A surface built largely from loops poses a chemical problem: a binder must cover its oily patches while replacing the hydrogen bonds that its polar groups make with water. The site on this target, a bacterial DUF4440 domain-containing protein, mixes prolines and other nonpolar residues with polar and charged ones. The binder is a nanobody.

Target: MTELSDSALPADLDRVLRDYERAWRAGDAKAIASLFTEDGVLLQNHRPPIRGRPAIQAVYEGQPGSPLRLRALAYAGGDTVGYIVGGYRYGDAPHDIGKFTITLQRAPGKHWLISSDMDSMNAPPKPRPAPDTPAPTKTPPGSH

Starting nanobody: EVQLVESGGGLVQAGGSLRLSCVASGIDATLPFMAWYRQPPGNERDWVATIADDTPTLADSVKGRFTVSRDNAKNTLYLQMNSLEPEDTATYYCWDFEYMIWGQGTLVTVSS

The two are predicted to dock like this:
């Protein structure tokens, strides 16, 4: 399946993704939480919504850094509200493993902060195949 | 409820090999996106490798020495560690991105 092409972001929006990547790579829960508005909302896959910097920081506390890479697929930005739609992957992986939407807010002329962050993985869990290693062709040993 | 259980750790001399396993239980489905991390004694947990479906990505520090694979029928993720160095001494954890859960860890000690 062909992935959607990257969208080039204006510098002020691109900085949001680069700061997020930097904080994630460092495993810096406080830095991650600081990217959000004070009352920002985190909407993680399979989790209830979490609101506010202290709660968001608590989610990431103790989690190690990883080489997160974020790419934009679409965006818009007005004076005080915007959004980025994107995909994410780790390291030099050839494909995204998930996608995200972030909504953004700012005071006029100030830096963008994340007001909501929702992500979803690109593939659901799949049914397990039958074991490839042949079982004995007879009934289970110990026909109990 | 989904659980991850690592095994295969132990004491090994430098230059040796170990294979770690991470078995996912409590789910009758393959987990497509998983990772290995490690925590050296007294240090933070470091990323080692991610597997997306059957495509692994490894940290630079272990490329060429470690390999990630899995057996979907057994719901098991593997980390093959070769040419072990004392710096590889750590508790190794597996992680699932879908459920955001850790295993309990398995200790690897590499003696010089």

All structures and outcomes here come from computer models, and none has been checked by experiment. Numbering runs sequentially along each chain and follows no antibody scheme. Each round changes the nanobody and is compared with the parent sequence, the best design so far.

## Round 1: Position 53

Problem: Aspartate 53, in CDR2, only grazes the target's Lys126. What follows from changing aspartate 53 to tyrosine?

Solution: The change is predicted to be damaging and is dropped. No reliable binding arrangement emerges, so contacts cannot explain the result. The ring may fit poorly among its present neighbours.

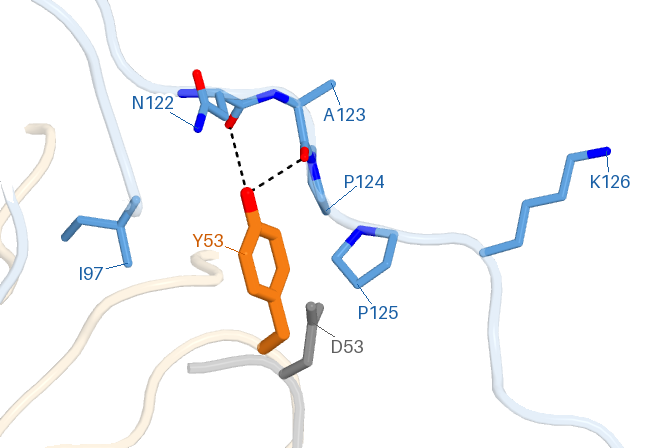
Aspartate 53 to tyrosine near target Ile97 and Lys126, with the old side chain gray, the new one orange and target residues blue. Here and below, any dashes link polar atoms that lie close in one sampled model; a bond that most other predictions lack is treated as absent in the text.

## Round 2: Position 100

Problem: Methionine 100, in CDR3, rests against the target's Gln44. How does changing methionine 100 to lysine fare?

Solution: Lysine is predicted to be tolerated, with no clear gain, so the parent sequence stays. It still touches Gln44, probably because both side chains are long and flexible. Elsewhere, nanobody Thr30 gains contact with target Lys126, while nanobody Asp28 loses its salt bridge to target Arg128.

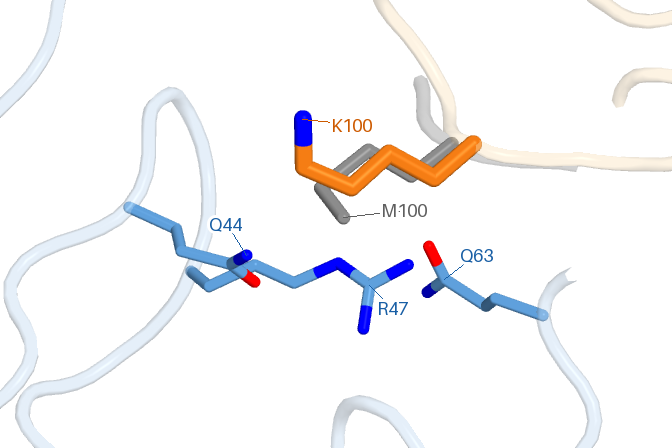
Methionine 100 to lysine, with target Gln44, Arg47 and Gln63.

## Round 3: Position 53

Problem: Aspartate 53 still lies at the edge of target Lys126. What about changing aspartate 53 to phenylalanine?

Solution: This is predicted to be severely damaging and is discarded. Again the complex cannot be modelled with confidence. Neither ring suits this parent sequence, though the cause remains unclear.

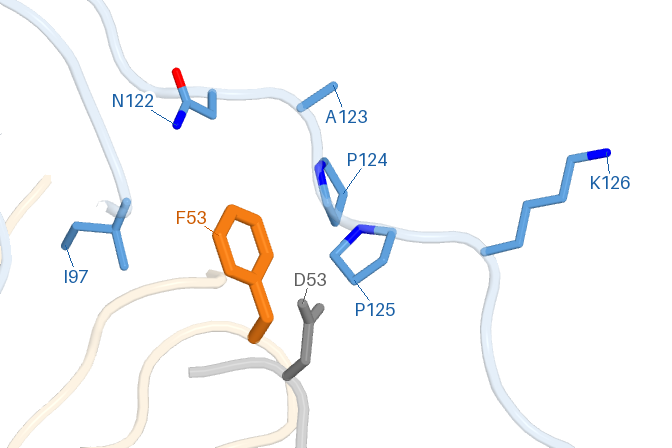
Aspartate 53 to phenylalanine, with target Ile97 and the stretch from Asn122 to Lys126.

## Round 4: Position 57

Problem: Threonine 57, in CDR2, sits against target Gly91 and Asp92. What does changing threonine 57 to tyrosine do?

Solution: The ring is predicted to be damaging and is not kept. It lies along target Asp92, Ala93 and Pro94. Despite some gains elsewhere, nanobody Thr55 loses target Pro94 and nanobody Pro32 loses target Ala123. A bulky side chain here may displace its neighbours.

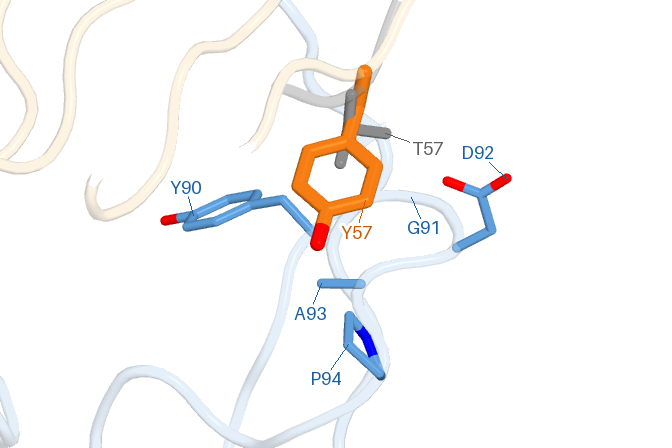
Threonine 57 to tyrosine, beside the target segment from Tyr90 to Pro94.

## Round 5: Positions 33, 55, 57 and 100

Problem: Phenylalanine 33, in CDR1, touches target Ile97, Met121 and Ala123. Threonine 55 meets Pro94, threonine 57 meets Gly91 and Asp92, and methionine 100 meets Gln44. What happens on changing phenylalanine 33 to histidine, threonine 55 to valine, threonine 57 to alanine and methionine 100 to lysine?

Solution: Together they are predicted to be advantageous and form the new parent sequence. His33 lies against target Tyr90 and Met121, while Val55 reaches Ala93, Pro94 and Ile97. Ala57 merely skims the neighbouring loop, and Lys100 hydrogen bonds to Gln63. Nanobody Ala52 and Asp53 also gain target Ile97 and Ala123, respectively. Valine replaces threonine's hydroxyl with a methyl group, which plausibly suits its oily partners, but no single change can take the credit.

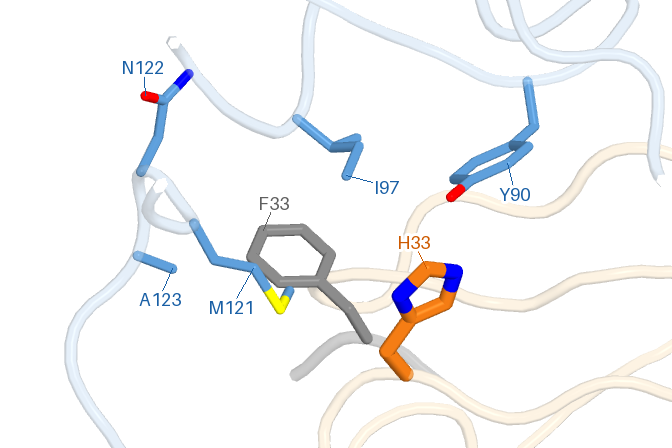
Phenylalanine 33 to histidine, with target Tyr90, Ile97 and Met121.

## Round 6: Position 98

Problem: Glutamate 98, in CDR3, touches and hydrogen bonds to target His46. What comes of changing glutamate 98 to tyrosine?

Solution: Tyrosine is predicted to be damaging, so glutamate remains. The ring keeps the hydrogen bond and adds contact with target Met121 and Pro125. However, nanobody Pro32 and His33 switch partners, and Asp53 loses target Ala123. That rearrangement may cost more than the ring gains.

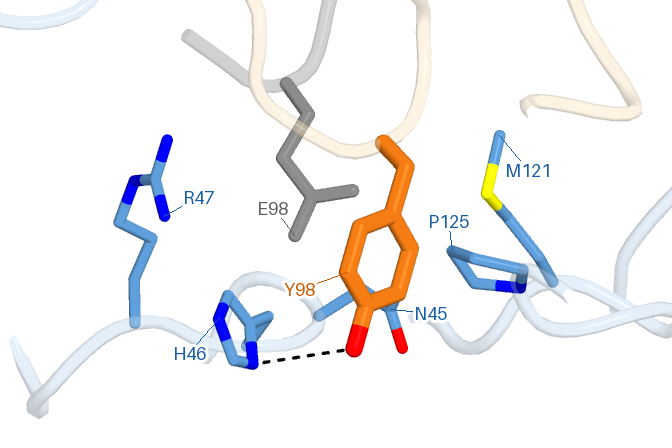
Glutamate 98 to tyrosine, with target His46, Met121 and Pro125.

## Round 7: Position 99

Problem: Tyrosine 99, in CDR3, brushes target Arg47. What is the effect of changing tyrosine 99 to glycine?

Solution: Removing the side chain is predicted to be advantageous, and Gly99 joins the parent sequence. It makes no lasting target contact, so contacts do not explain the gain. Glycine may let the loop adopt a more comfortable backbone shape.

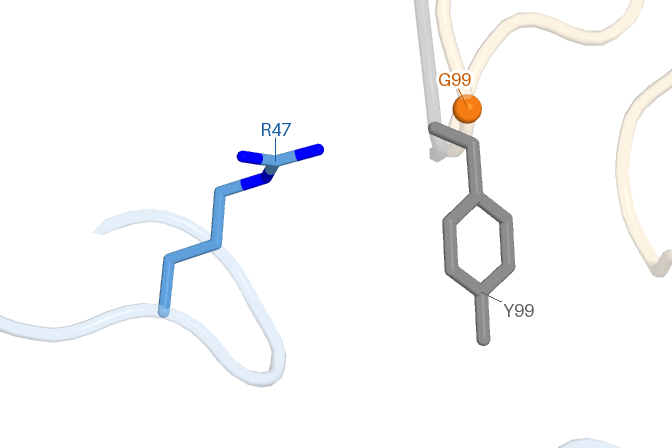
Tyrosine 99 to glycine, near target Arg47.

## Round 8: Position 57

Problem: Alanine 57 now rests on target Ala93. How does the design respond to changing alanine 57 to phenylalanine?

Solution: Phenylalanine is predicted to be highly damaging and is rejected. No trustworthy complex results. Taken with the earlier tyrosine, this suggests little room for a ring beside this target loop.

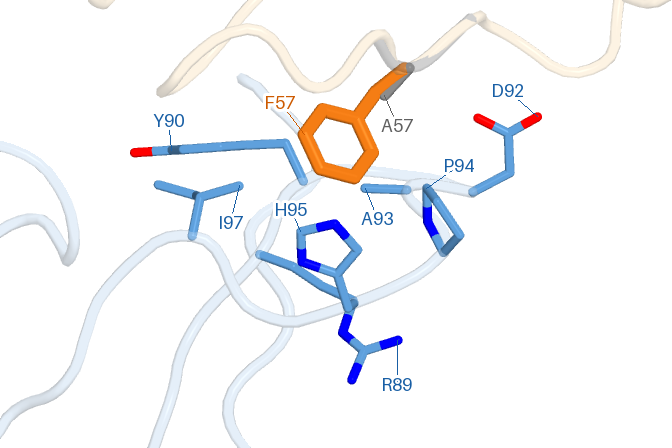
Alanine 57 to phenylalanine, laid onto the earlier design's pose, with target Tyr90, Asp92 and Ala93.

## Round 9: Position 98

Problem: Glutamate 98 now engages target Arg47 through a backbone hydrogen bond. Does changing glutamate 98 to aspartate matter?

Solution: The shorter acid is predicted to be tolerated, and the parent sequence stands. The bond survives, probably because a backbone interaction depends little on side-chain length.

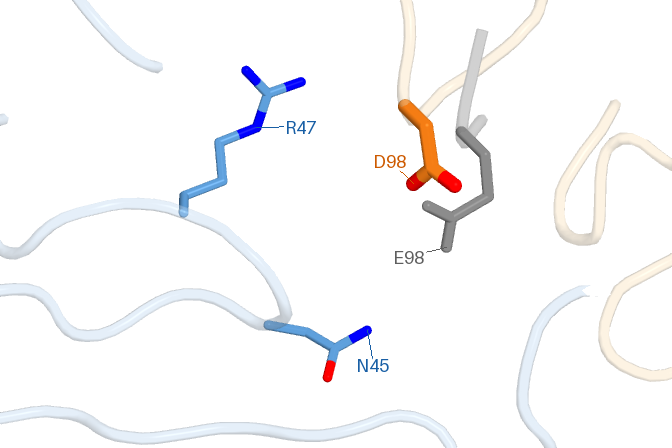
Glutamate 98 to aspartate, with target Asn45 and Arg47.

## Round 10: Position 50

Problem: Threonine 50, in CDR2, touches target Tyr90. What results from changing threonine 50 to tryptophan?

Solution: The prediction is that tryptophan is damaging, and it is set aside. It keeps Tyr90 and reaches target Ser66, but nanobody His33 shifts from Tyr90 to Ile97 and Met121. Nanobody Asp53 loses target Ile97, and Lys100 loses a hydrogen bond to the target's Val59 backbone. The large ring may disturb the surrounding fit.

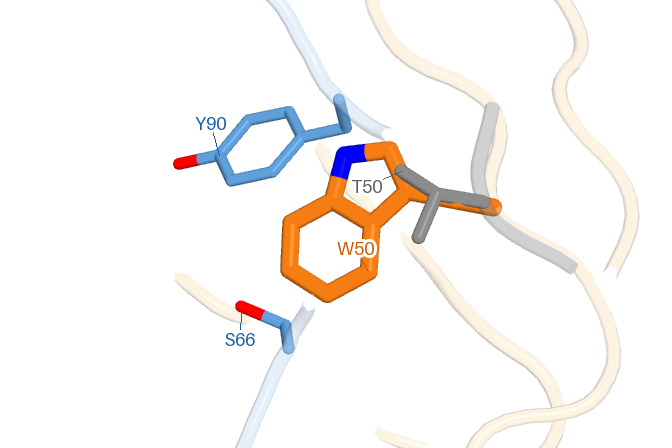
Threonine 50 to tryptophan, with target Ser66 and Tyr90.

## Round 11: Position 27

Problem: Isoleucine 27, in CDR1, makes a backbone hydrogen bond with target Arg128. What follows from changing isoleucine 27 to valine?

Solution: Valine is predicted to be tolerated but is not adopted. The bond persists, as expected for so similar a residue. Nanobody Asp28 loses its backbone bond to Arg128 and Thr50 leaves target Tyr90, at no evident net cost.

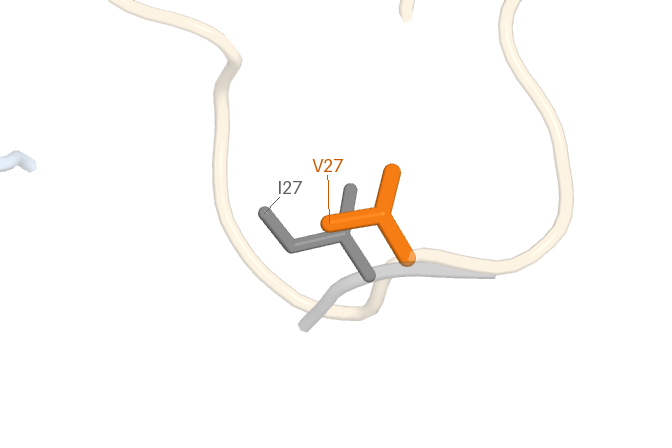
Isoleucine 27 to valine, with no target residue close enough to be drawn.

## Round 12: Position 53

Problem: Aspartate 53 now lies against target Ile97 and Ala123. How does changing aspartate 53 to tyrosine fare in this parent sequence?

Solution: This time the change is predicted to be advantageous, and it is kept. Tyr53 spreads across target Met121, Asn122, Ala123 and Pro124, and nanobody His33 gains Met121. Nanobody Asp28 and Thr30 give up hydrogen bonds to target Arg128 and Lys126. The changes kept since round 1 have probably positioned residue 53 where a ring can cover this largely nonpolar surface.

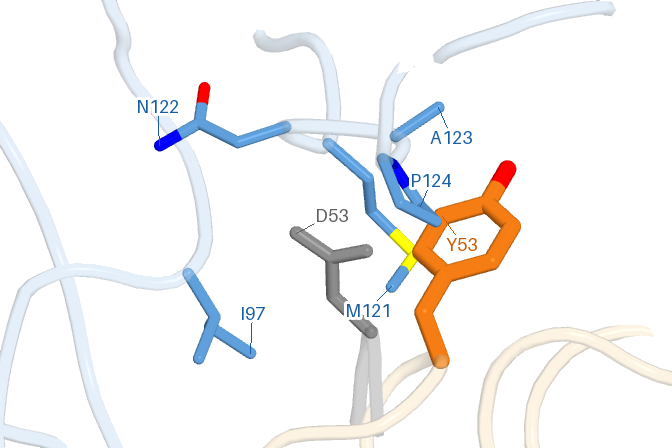
Aspartate 53 to tyrosine, with target Ile97 and the stretch from Met121 to Pro124.

## Round 13: Positions 58, 97 and 98

Problem: Leucine 58 makes a backbone hydrogen bond with target Asp92, while phenylalanine 97 and glutamate 98 have only faint contact with target Ser66 and His46, respectively. What happens on changing leucine 58 to lysine, phenylalanine 97 to glutamine and glutamate 98 to tryptophan?

Solution: The combination is predicted to be advantageous and becomes the parent sequence. Lys58 keeps the backbone bond and forms a salt bridge with Asp92, replacing one from nanobody Lys63. Gln97 hydrogen bonds to target Gln63. Trp98 covers target Asn45, His46 and Met121, with a backbone bond to Arg47. Each pairing makes chemical sense, but their contributions cannot be separated. The contrast with tyrosine 98 may reflect ring shape, altered surroundings or the accompanying changes.

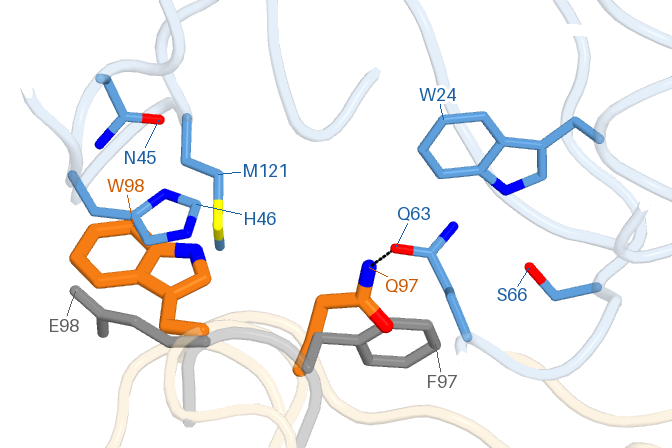
Glutamate 98 to tryptophan and phenylalanine 97 to glutamine, with target Asn45, His46, Gln63 and Met121.

## Round 14: Positions 32, 54 and 99

Problem: Proline 32, aspartate 54 and glycine 99 lightly touch target Met121, Pro124 and Arg47, respectively. What about changing proline 32 to leucine, aspartate 54 to threonine and glycine 99 to methionine?

Solution: As a set, these are predicted to be damaging and are left behind. None of the new residues holds a steady target contact, and nanobody Tyr53 loses target Met121 and Asn122. Replacing proline and glycine may reshape the loops, though no one change can be blamed.

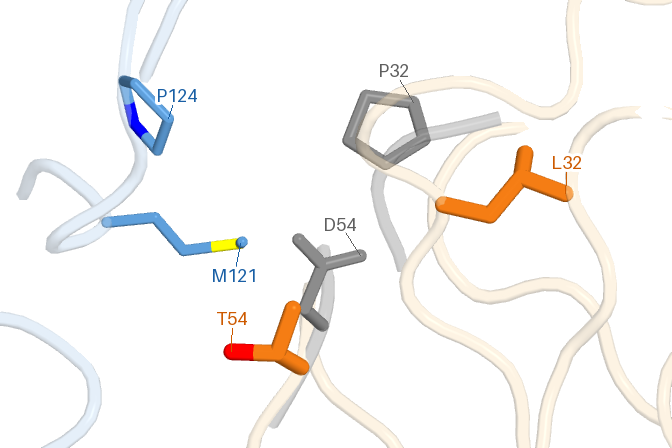
Proline 32 to leucine and aspartate 54 to threonine, with target Met121 and Pro124.

## Round 15: Position 57

Problem: Alanine 57 still contacts target Ala93. What does changing alanine 57 to serine do?

Solution: Serine is predicted to be tolerated, leaving the parent sequence unchanged. It keeps Ala93 and hydrogen bonds to the target's Tyr90 backbone. The new bond may only repay the cost of taking a hydroxyl out of water.

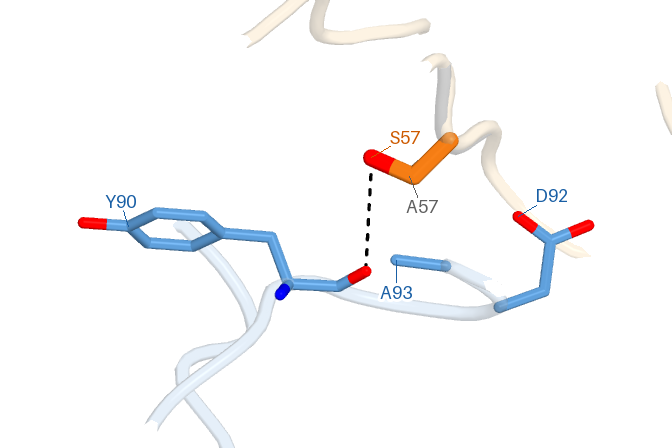
Alanine 57 to serine, with target Tyr90, Asp92 and Ala93.

## What the target wants

The best design carries the changes from rounds 5, 7, 12 and 13. It is predicted to be far better than the start, with a confidently modelled interface.

Final nanobody: EVQLVESGGGLVQAGGSLRLSCVASGIDATLPHMAWYRQPPGNERDWVATIAYDVPAKADSVKGRFTVSRDNAKNTLYLQMNSLEPEDTATYYCWDQWGKIWGQGTLVTVSS

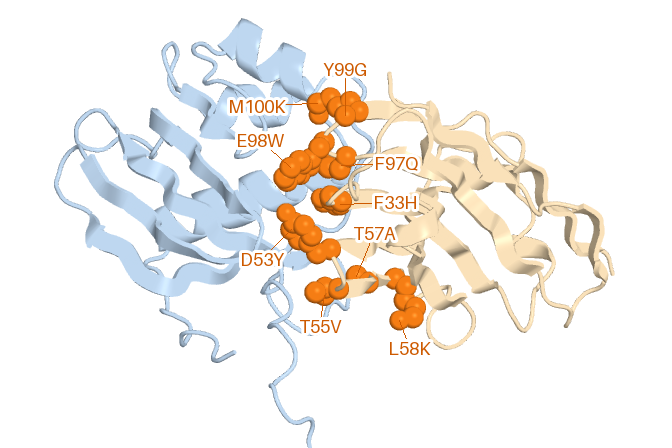
The final complex, with the target pale blue, the nanobody pale orange and side chains that differ from the start as orange spheres.

The predictions favor rings around target Met121, supplied by nanobody His33, Tyr53 and Trp98, and small nonpolar side chains, Ala52 and Val55, against target Ile97. They favor polar partners elsewhere: nanobody Lys58 for target Asp92, and Gln97 and Lys100 for target Gln63. The unchanged nanobody Tyr37, Trp47, Trp95 and Trp102 cover the target loop from Gln63 to Pro67. Of the altered residues, only Tyr53 and Gly99 show a predicted benefit on their own.

The models also favor alanine or serine at nanobody position 57 and glycine at 99. They disfavor rings at 57, tryptophan at 50, tyrosine at 98 in the setting tried, and the joint replacement of Pro32, Asp54 and Gly99. A ring at 53 is favored only in the later surroundings, so each side chain needs judging together with its neighbours.